Client: The target is a YlxR domain-containing protein: MIQRETSASVPGRTDEPQGPVRTCVGCRRRELAAELLRVVAERDGNGDCVVTVDSAGNLPGRGAWLHLDQQCLDSAIRRRAFTRALRITGPPDTSAVVEFFVVELEDGKGRADPATEQVAKNMSTP

The starting nanobody, numbered sequentially like the target, is: QVQLVESGGGLVQPGGSLRLSCAASGFNFRFTGMNWVRQPPGKGLEWVSAIGLKGGRTYYADSVEGRFTIIRDNDKKMVYLQMTSLKTEDTAVYYCARVDPSLRNMYHSVSEPEGQGTQVTVSS

Folding the sequences together gives this model.
Amino acid sequence: MIQRETSASVPGRTDEPQGPVRTCVGCRRRELAAELLRVVAERDGNGDCVVTVDSAGNLPGRGAWLHLDQQCLDSAIRRRAFTRALRITGPPDTSAVVEFFVVELEDGKGRADPATEQVAKNMSTP
Amino acid sequence: QVQLVESGGGLVQPGGSLRLSCAASGFNFRFTGMNWVRQPPGKGLEWVSAIGLKGGRTYYADSVEGRFTIIRDNDKKMVYLQMTSLKTEDTAVYYCARVDPSLRNMYHSVSEPEGQGTQVTVSS
Repeated sequence: MIQRETSASVPGRTDEPQGPVRTCVGCRRRELAAELLRVVAERDGNGDCVVTVDSAGNLPGRGAWLHLDQQCLDSAIRRRAFTRALRITGPPDTSAVVEFFVVELEDGKGRADPATEQVAKNMSTP
Repeated sequence: QVQLVESGGGLVQPGGSLRLSCAASGFNFRFTGMNWVRQPPGKGLEWVSAIGLKGGRTYYADSVEGRFTIIRDNDKKMVYLQMTSLKTEDTAVYYCARVDPSLRNMYHSVSEPEGQGTQVTVSS
């Protein structure tokens, strides 16, 4: 590993860095890793490469980091930053990360009332 | 190294209130969804409530909705369960647990407990 002085240069904390610094693959800004979401590449049952959220920061393999922010996700996908950062061969499946952001960036109760959900299904089912 | 320590349980009468606490360490709490699950006497685990990363998305089992409130404090690495209008059916060991983000229904799934749990007993 290259010895870089990344942890000593974090702005907003004058002289007490609190852990490793990573670059957000979306906006390219440097942040404490604890402030960024980690994702990893995994293969699914079909052998396709999937970008998987590593919320706990403990899944094996190379990681990529990004802010939990829609603009950062959109930029990372548009610029194929996951492919580059995770060393993926071929187009990755980012649907799990996209759904994670949808869920985590919305406010309010996360489940439909069972009665409301049943009504919606009945109105639109074949 | 992952630790989840539940506390705040006790003996209360029906209609009473309790606030459970869960202290978390050893993982990136800020980016981990959290559950409460419970195990009634002689039964398996039952999902109770879940909370998203920013604390704005909350989820409740039908049996506790309107009576229980899940809250998180990311700075203190704490999850709480405020329980009111307690019933004898709420008697159980309560556990907090981490949400597995690889599951499609992750906020409604029973997660494996990682702590000792805290006993809640609702009895006259």

Consultant: All structures and binding outcomes here are computed predictions, with no measurements behind them.

Client: Would G52T in the binder be a gain or a loss for binding?

Consultant: A predicted gain, so this variant becomes the incumbent. Glycine only grazes target E104, while threonine brushes both V103 and E104. The pose shifts, and binder R57 loses its hydrogen bond to the target V103 backbone. A small side chain may fit this helix better than none, though such light contacts explain little.

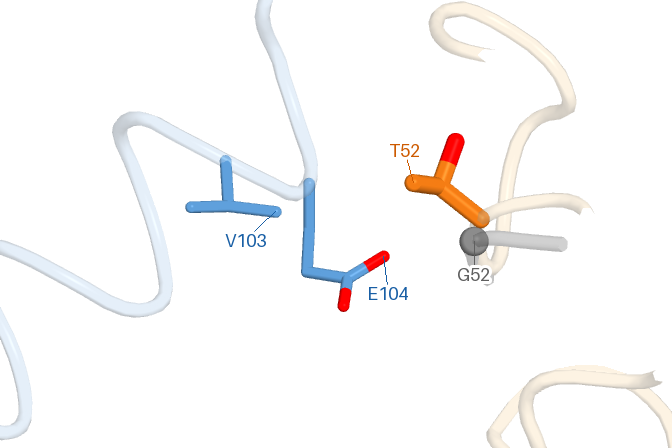
G52T beside target V103 and E104, with the old side chain gray, the new one orange and target residues blue. Only one of the repeated predictions is pictured each time, with dashes for its possible hydrogen bonds; some don't hold up in repeat predictions, and the text doesn't count them.

Client: Imagine a variant that differs from the incumbent only by N28M. How would its affinity compare?

Consultant: Its predicted affinity is lower, so N28 stays. Asparagine lightly touches target A34, whereas methionine rests against A34 and A56 in a shifted pose. The added packing does not explain the loss.

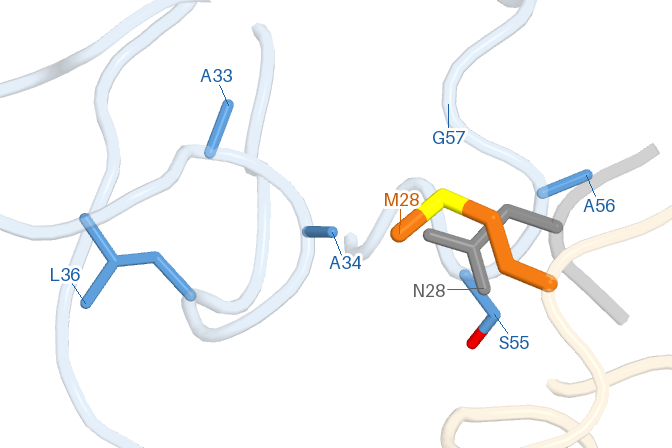
N28M near target A34, S55 and A56.

Client: Does T52G/N105D compromise recognition of the target?

Consultant: Yes, modelled recognition suffers, and the incumbent stands. Restoring glycine removes the light contact with target V103, leaving only E104, and the pose moves. Binder position 105 has no stable contact as either residue. Undoing the earlier gain probably contributes, while the effect of N105D is unclear.

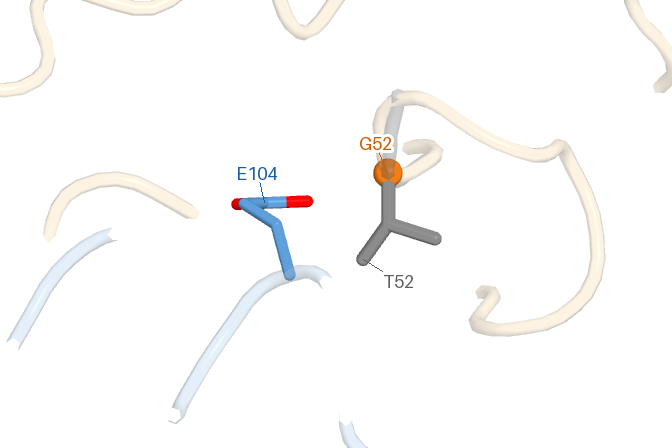
T52G near target E104, with the old binder laid onto the new pose.

Client: Can the L53P variant out-bind the incumbent?

Consultant: No, it is predicted to fall far short. Leucine lies against target F100 and E104, and its backbone hydrogen-bonds to E104. The proline variant cannot be placed reliably. Proline has less reach, restricts the loop and lacks a backbone NH, any of which could upset that arrangement.

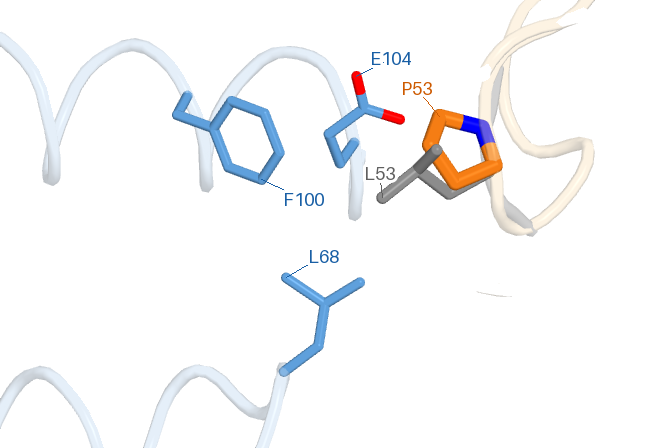
L53P laid onto the earlier pose, near target L68, F100 and E104.

Client: Should I expect Y107L to leave binding intact, or change it?

Consultant: Expect a large change for the worse. Binder Y107 sits against target V103 and E104 and hydrogen-bonds to E104. With leucine, no dependable pose emerges. Leucine is hydrophobic but offers neither the flat ring nor the hydroxyl, and either might matter.

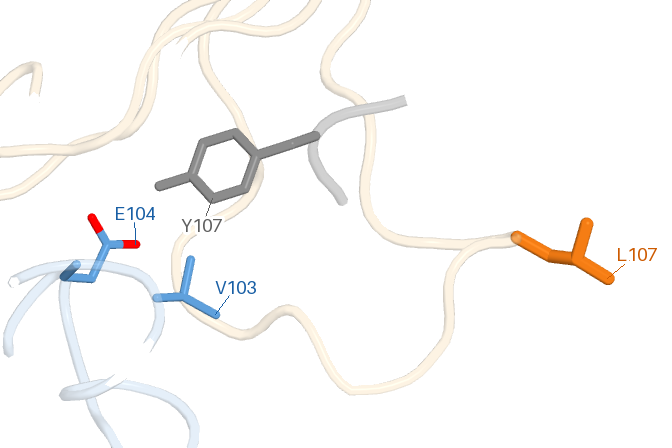
Y107L laid onto the earlier pose, beside target V103 and E104.

Client: Would L53N be a gain or a loss?

Consultant: A large predicted loss, with the binder's placement uncertain. Asparagine is close to leucine in size and keeps the backbone NH, but its polar amide is a poor partner for the ring of target F100. That suggests leucine's hydrophobic packing matters beyond its backbone bond to target E104.

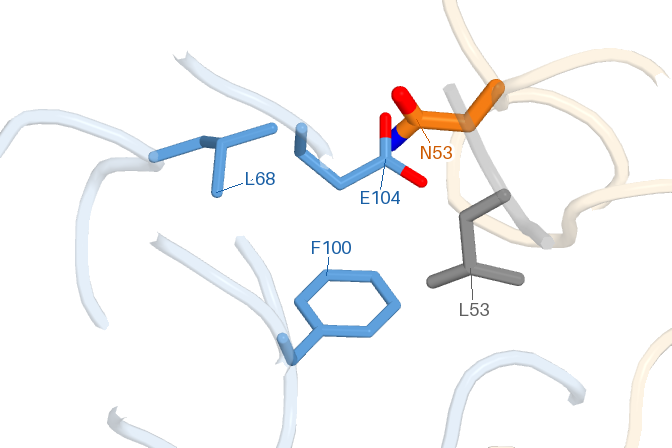
L53N near target L68, F100 and E104.

Client: Suppose the only difference from the incumbent is Y107E. How would affinity compare?

Consultant: Computed affinity is lower, and there is no trustworthy pose. The mutation removes the ring lying on target V103 and E104 and replaces a hydrogen-bond donor with a negative charge, which E104 may repel.

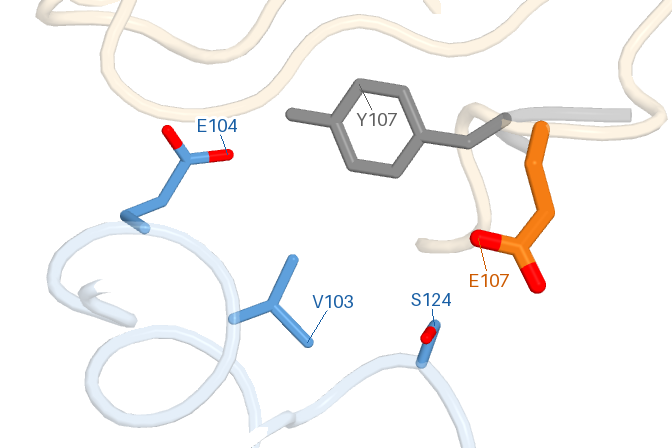
Y107E with target V103, E104 and S124.

Client: Does Y107F compromise recognition?

Consultant: Yes, predicted recognition is severely compromised, and the binder finds no convincing position. Phenylalanine keeps the ring and lacks only the hydroxyl. This points to the hydrogen bond with target E104 as important in this incumbent, consistent with the leucine and glutamate results. Binder Y107 stays.

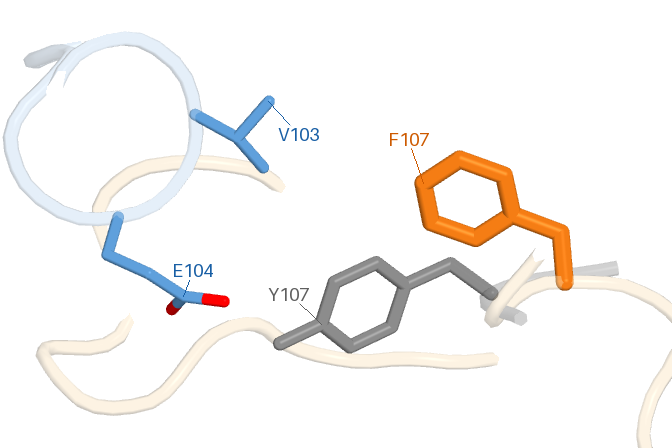
Y107F laid onto the earlier pose, beside target V103 and E104.

Client: Can the K54R/M106Y variant out-bind the incumbent?

Consultant: Yes, it is predicted to, and both mutations carry forward. Binder K54 packs against target L68 and L105 and hydrogen-bonds to the L68 backbone; arginine keeps just the L68 packing. Binder M106 skims target E104, while tyrosine skims F100. As the pose shifts, binder R57 settles against target V103. The overall fit may be better, but neither mutation can be credited alone.

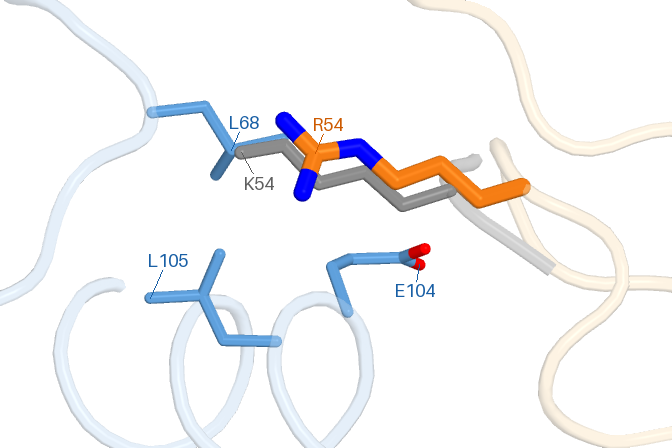
K54R near target L68, E104 and L105.

Client: Should I expect S102A to leave binding intact, or change it?

Consultant: Expect it to stay about the same, so the incumbent keeps S102. Serine rests on the target's own T52, and alanine touches it more faintly in a shifted pose. The serine hydroxyl seems to add little in this arrangement.

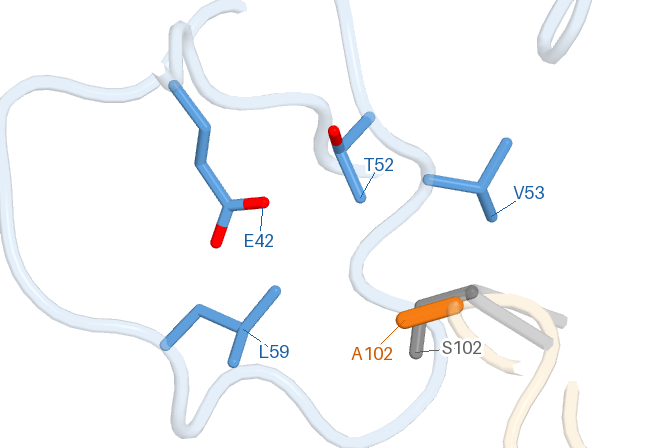
S102A near target E42, T52, V53 and L59.

Client: Would F31Y/Y59I be a gain or a loss?

Consultant: A large computed loss, leaving no reliable pose. Binder F31 nestles among target E35, L36, L37 and L68, with a backbone hydrogen bond to S55, whereas binder Y59 only brushes target V103. An extra hydroxyl could be hard to accommodate among those leucines, making F31Y the likelier cause, but the mutations are not separated.

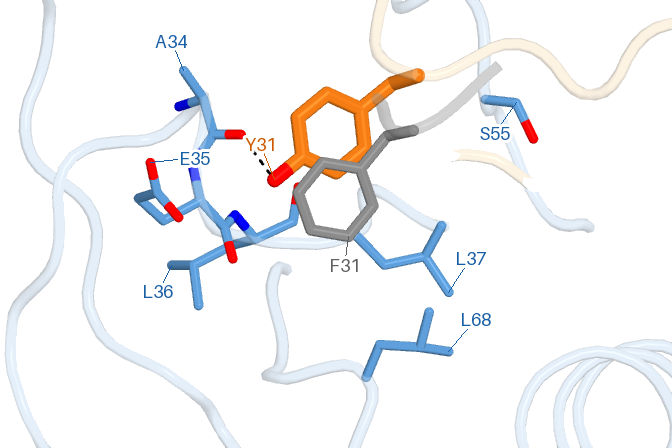
F31Y among target E35, L36, L37, S55 and L68.

Client: Imagine the incumbent with only T32M added. How would its affinity compare?

Consultant: Predicted affinity is higher, making this the new incumbent. Threonine scarcely reaches target S55, while the longer, nonpolar methionine packs against A56, a plausible match for alanine's methyl group. In the shifted pose, binder S102 packs against target V53 and hydrogen-bonds to its backbone, and binder R54 moves its packing from target L68 to L105. Binder P101 leaves target V53, and binder Y107 loses its hydrogen bond to target E104, so that bond appears dispensable in this pose.

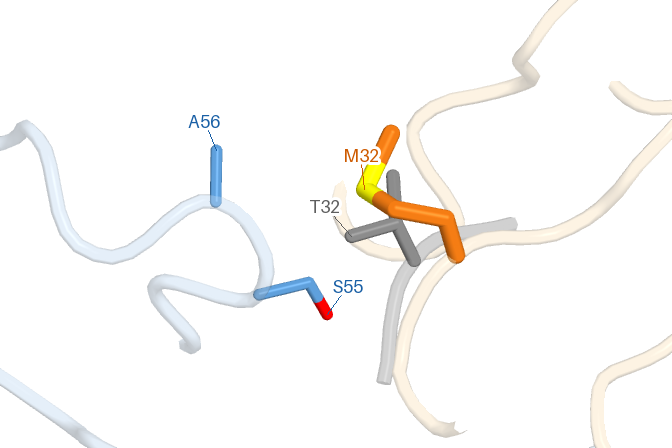
T32M beside target S55 and A56.

Client: Does L53R compromise recognition?

Consultant: Yes, severely, according to the prediction. Leucine still lies on target F100 and E104 with its backbone bond to E104, and the arginine variant has no credible placement. Although arginine could in principle pair with E104, a long, charged side chain seems a poor substitute for compact hydrophobic packing.

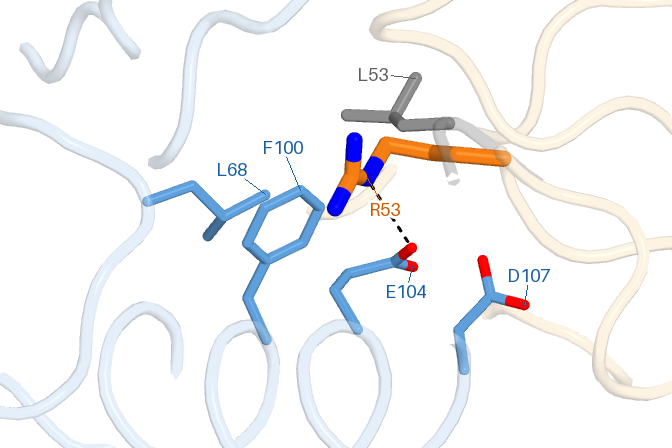
L53R near target L68, F100, E104 and D107.

Client: Can the S102L/R104K variant out-bind the incumbent?

Consultant: No, its modelled binding falls far short. Binder S102 hydrogen-bonds to the backbone of target V53 and S55; leucine gives up those bonds, keeping the V53 packing and adding F100. Binder R104 has no lasting contact, while lysine forms a salt bridge with target E99. The shifted pose adds some packing elsewhere but breaks the hydrogen bonds from binder N28 and F31 to target A34 and S55. Lost bonds may outweigh the new contacts, though neither mutation can be singled out.

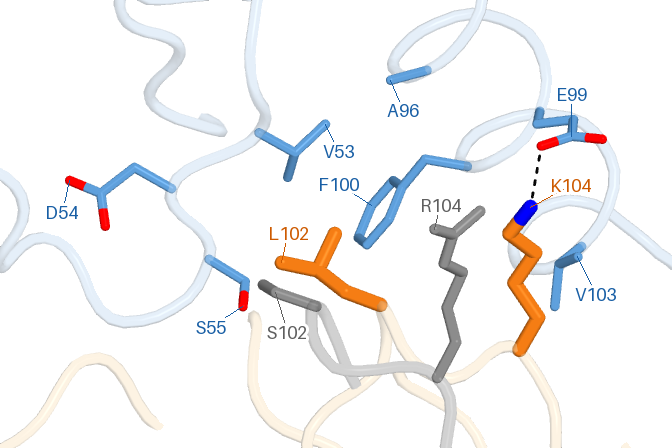
S102L/R104K near target V53, S55, E99 and F100.

Client: Should I expect S102D/Y107G to leave binding intact, or change it?

Consultant: Expect it to become much worse. Aspartate loses serine's contacts with target V53 and S55, perhaps because a carboxylate cannot donate hydrogen bonds to backbone carbonyls. Binder position 107 has no stable target contact before or after, though glycine could loosen the loop. The pose moves, parting binder R57 from target V103 and binder P101 from target F100. Either mutation could be responsible.

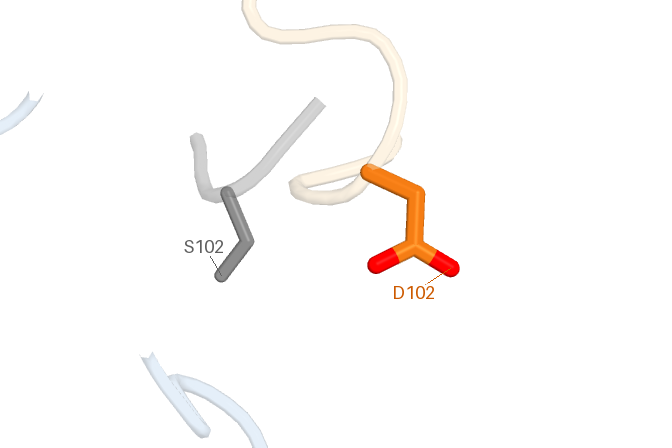
S102D with the old binder laid onto the new pose and no target residue close enough to draw.

Client: Would D100Y be a gain or a loss?

Consultant: A predicted loss, so D100 stays. Aspartate grazes target S55, and tyrosine merely grazes A56. The pose shifts so that binder Y107 regains its bond to target E104, but binder S102 loses target V53 and binder R54 trades target L105 packing for L68. The bulkier residue may act indirectly, partly reversing the rearrangement seen with T32M.

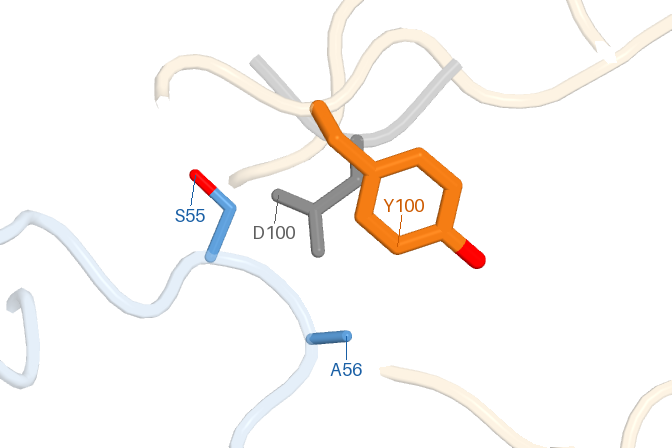
D100Y beside target S55 and A56.

Client: Picture a variant differing from the incumbent only by M32W/R54Y. How would its affinity compare?

Consultant: Its computed affinity is lower, and neither mutation is kept. Tryptophan rests on target A56 as methionine does. Tyrosine preserves arginine's packing on target L105 and its backbone bond with G108, but loses the hydrogen bond to the L68 backbone. In the altered pose, binder F31 and S102 lose their bonds to target S55, and binder Y107 replaces Y106 in bonding to target E104. The larger rings may displace the binder, but their separate effects are unknown.

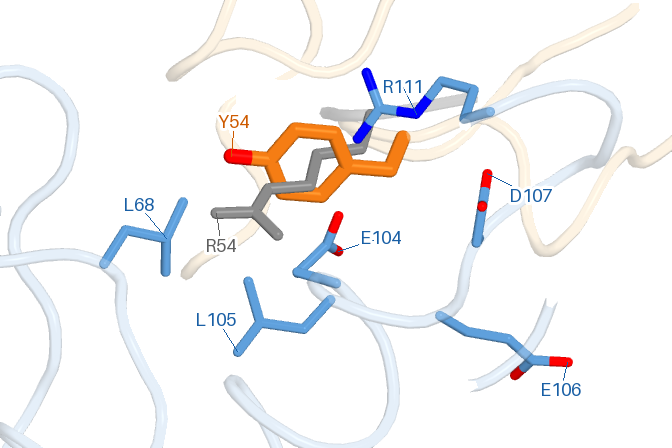
R54Y near target L68, E104, L105 and E106.

Client: Which design comes out best overall?

Consultant: The T32M/G52T/K54R/M106Y variant, which is predicted to bind far better than the start and has a confidently modelled interface: QVQLVESGGGLVQPGGSLRLSCAASGFNFRFMGMNWVRQPPGKGLEWVSAITLRGGRTYYADSVEGRFTIIRDNDKKMVYLQMTSLKTEDTAVYYCARVDPSLRNYYHSVSEPEGQGTQVTVSS

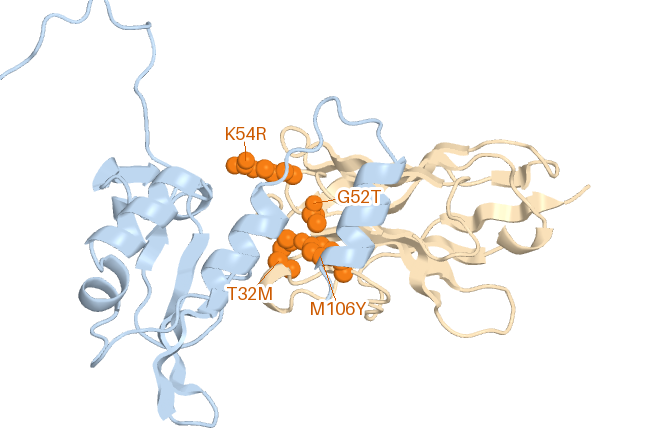
The whole final complex, with the target pale blue, the binder pale orange and side chains that differ from the start as orange spheres.

Client: What does this target want from a binder?

Consultant: The predictions favor hydrophobic anchors at binder F31, among target E35, L36, L37 and L68, and at binder L53, against target F100 and E104. Both also make backbone hydrogen bonds. Beside them, the preferred binder residues are a flexible, nonpolar methionine at 32 on target A56 and a small threonine at 52 against target E104.

Polar contacts surround these anchors. Binder R54 and Y106, favored as a pair, hydrogen-bond to the target L68 backbone and to E104, respectively. Binder N28 bonds to the target backbone at A34, and the small hydroxyl side chain of binder S102 does so at V53 and S55. Binder R30 and R57 form salt bridges with target E35 and E106, though no variant tests them.

The predictions argue against proline, polar or charged replacements at binder 53, methionine at 28 and tyrosine at 100. They also disfavor the paired mutations that include tyrosine at 31, leucine or aspartate at 102, or aromatics at 32 and 54. They favor keeping binder Y107, since every variant replacing it fares worse, even though its target contact depends on the pose.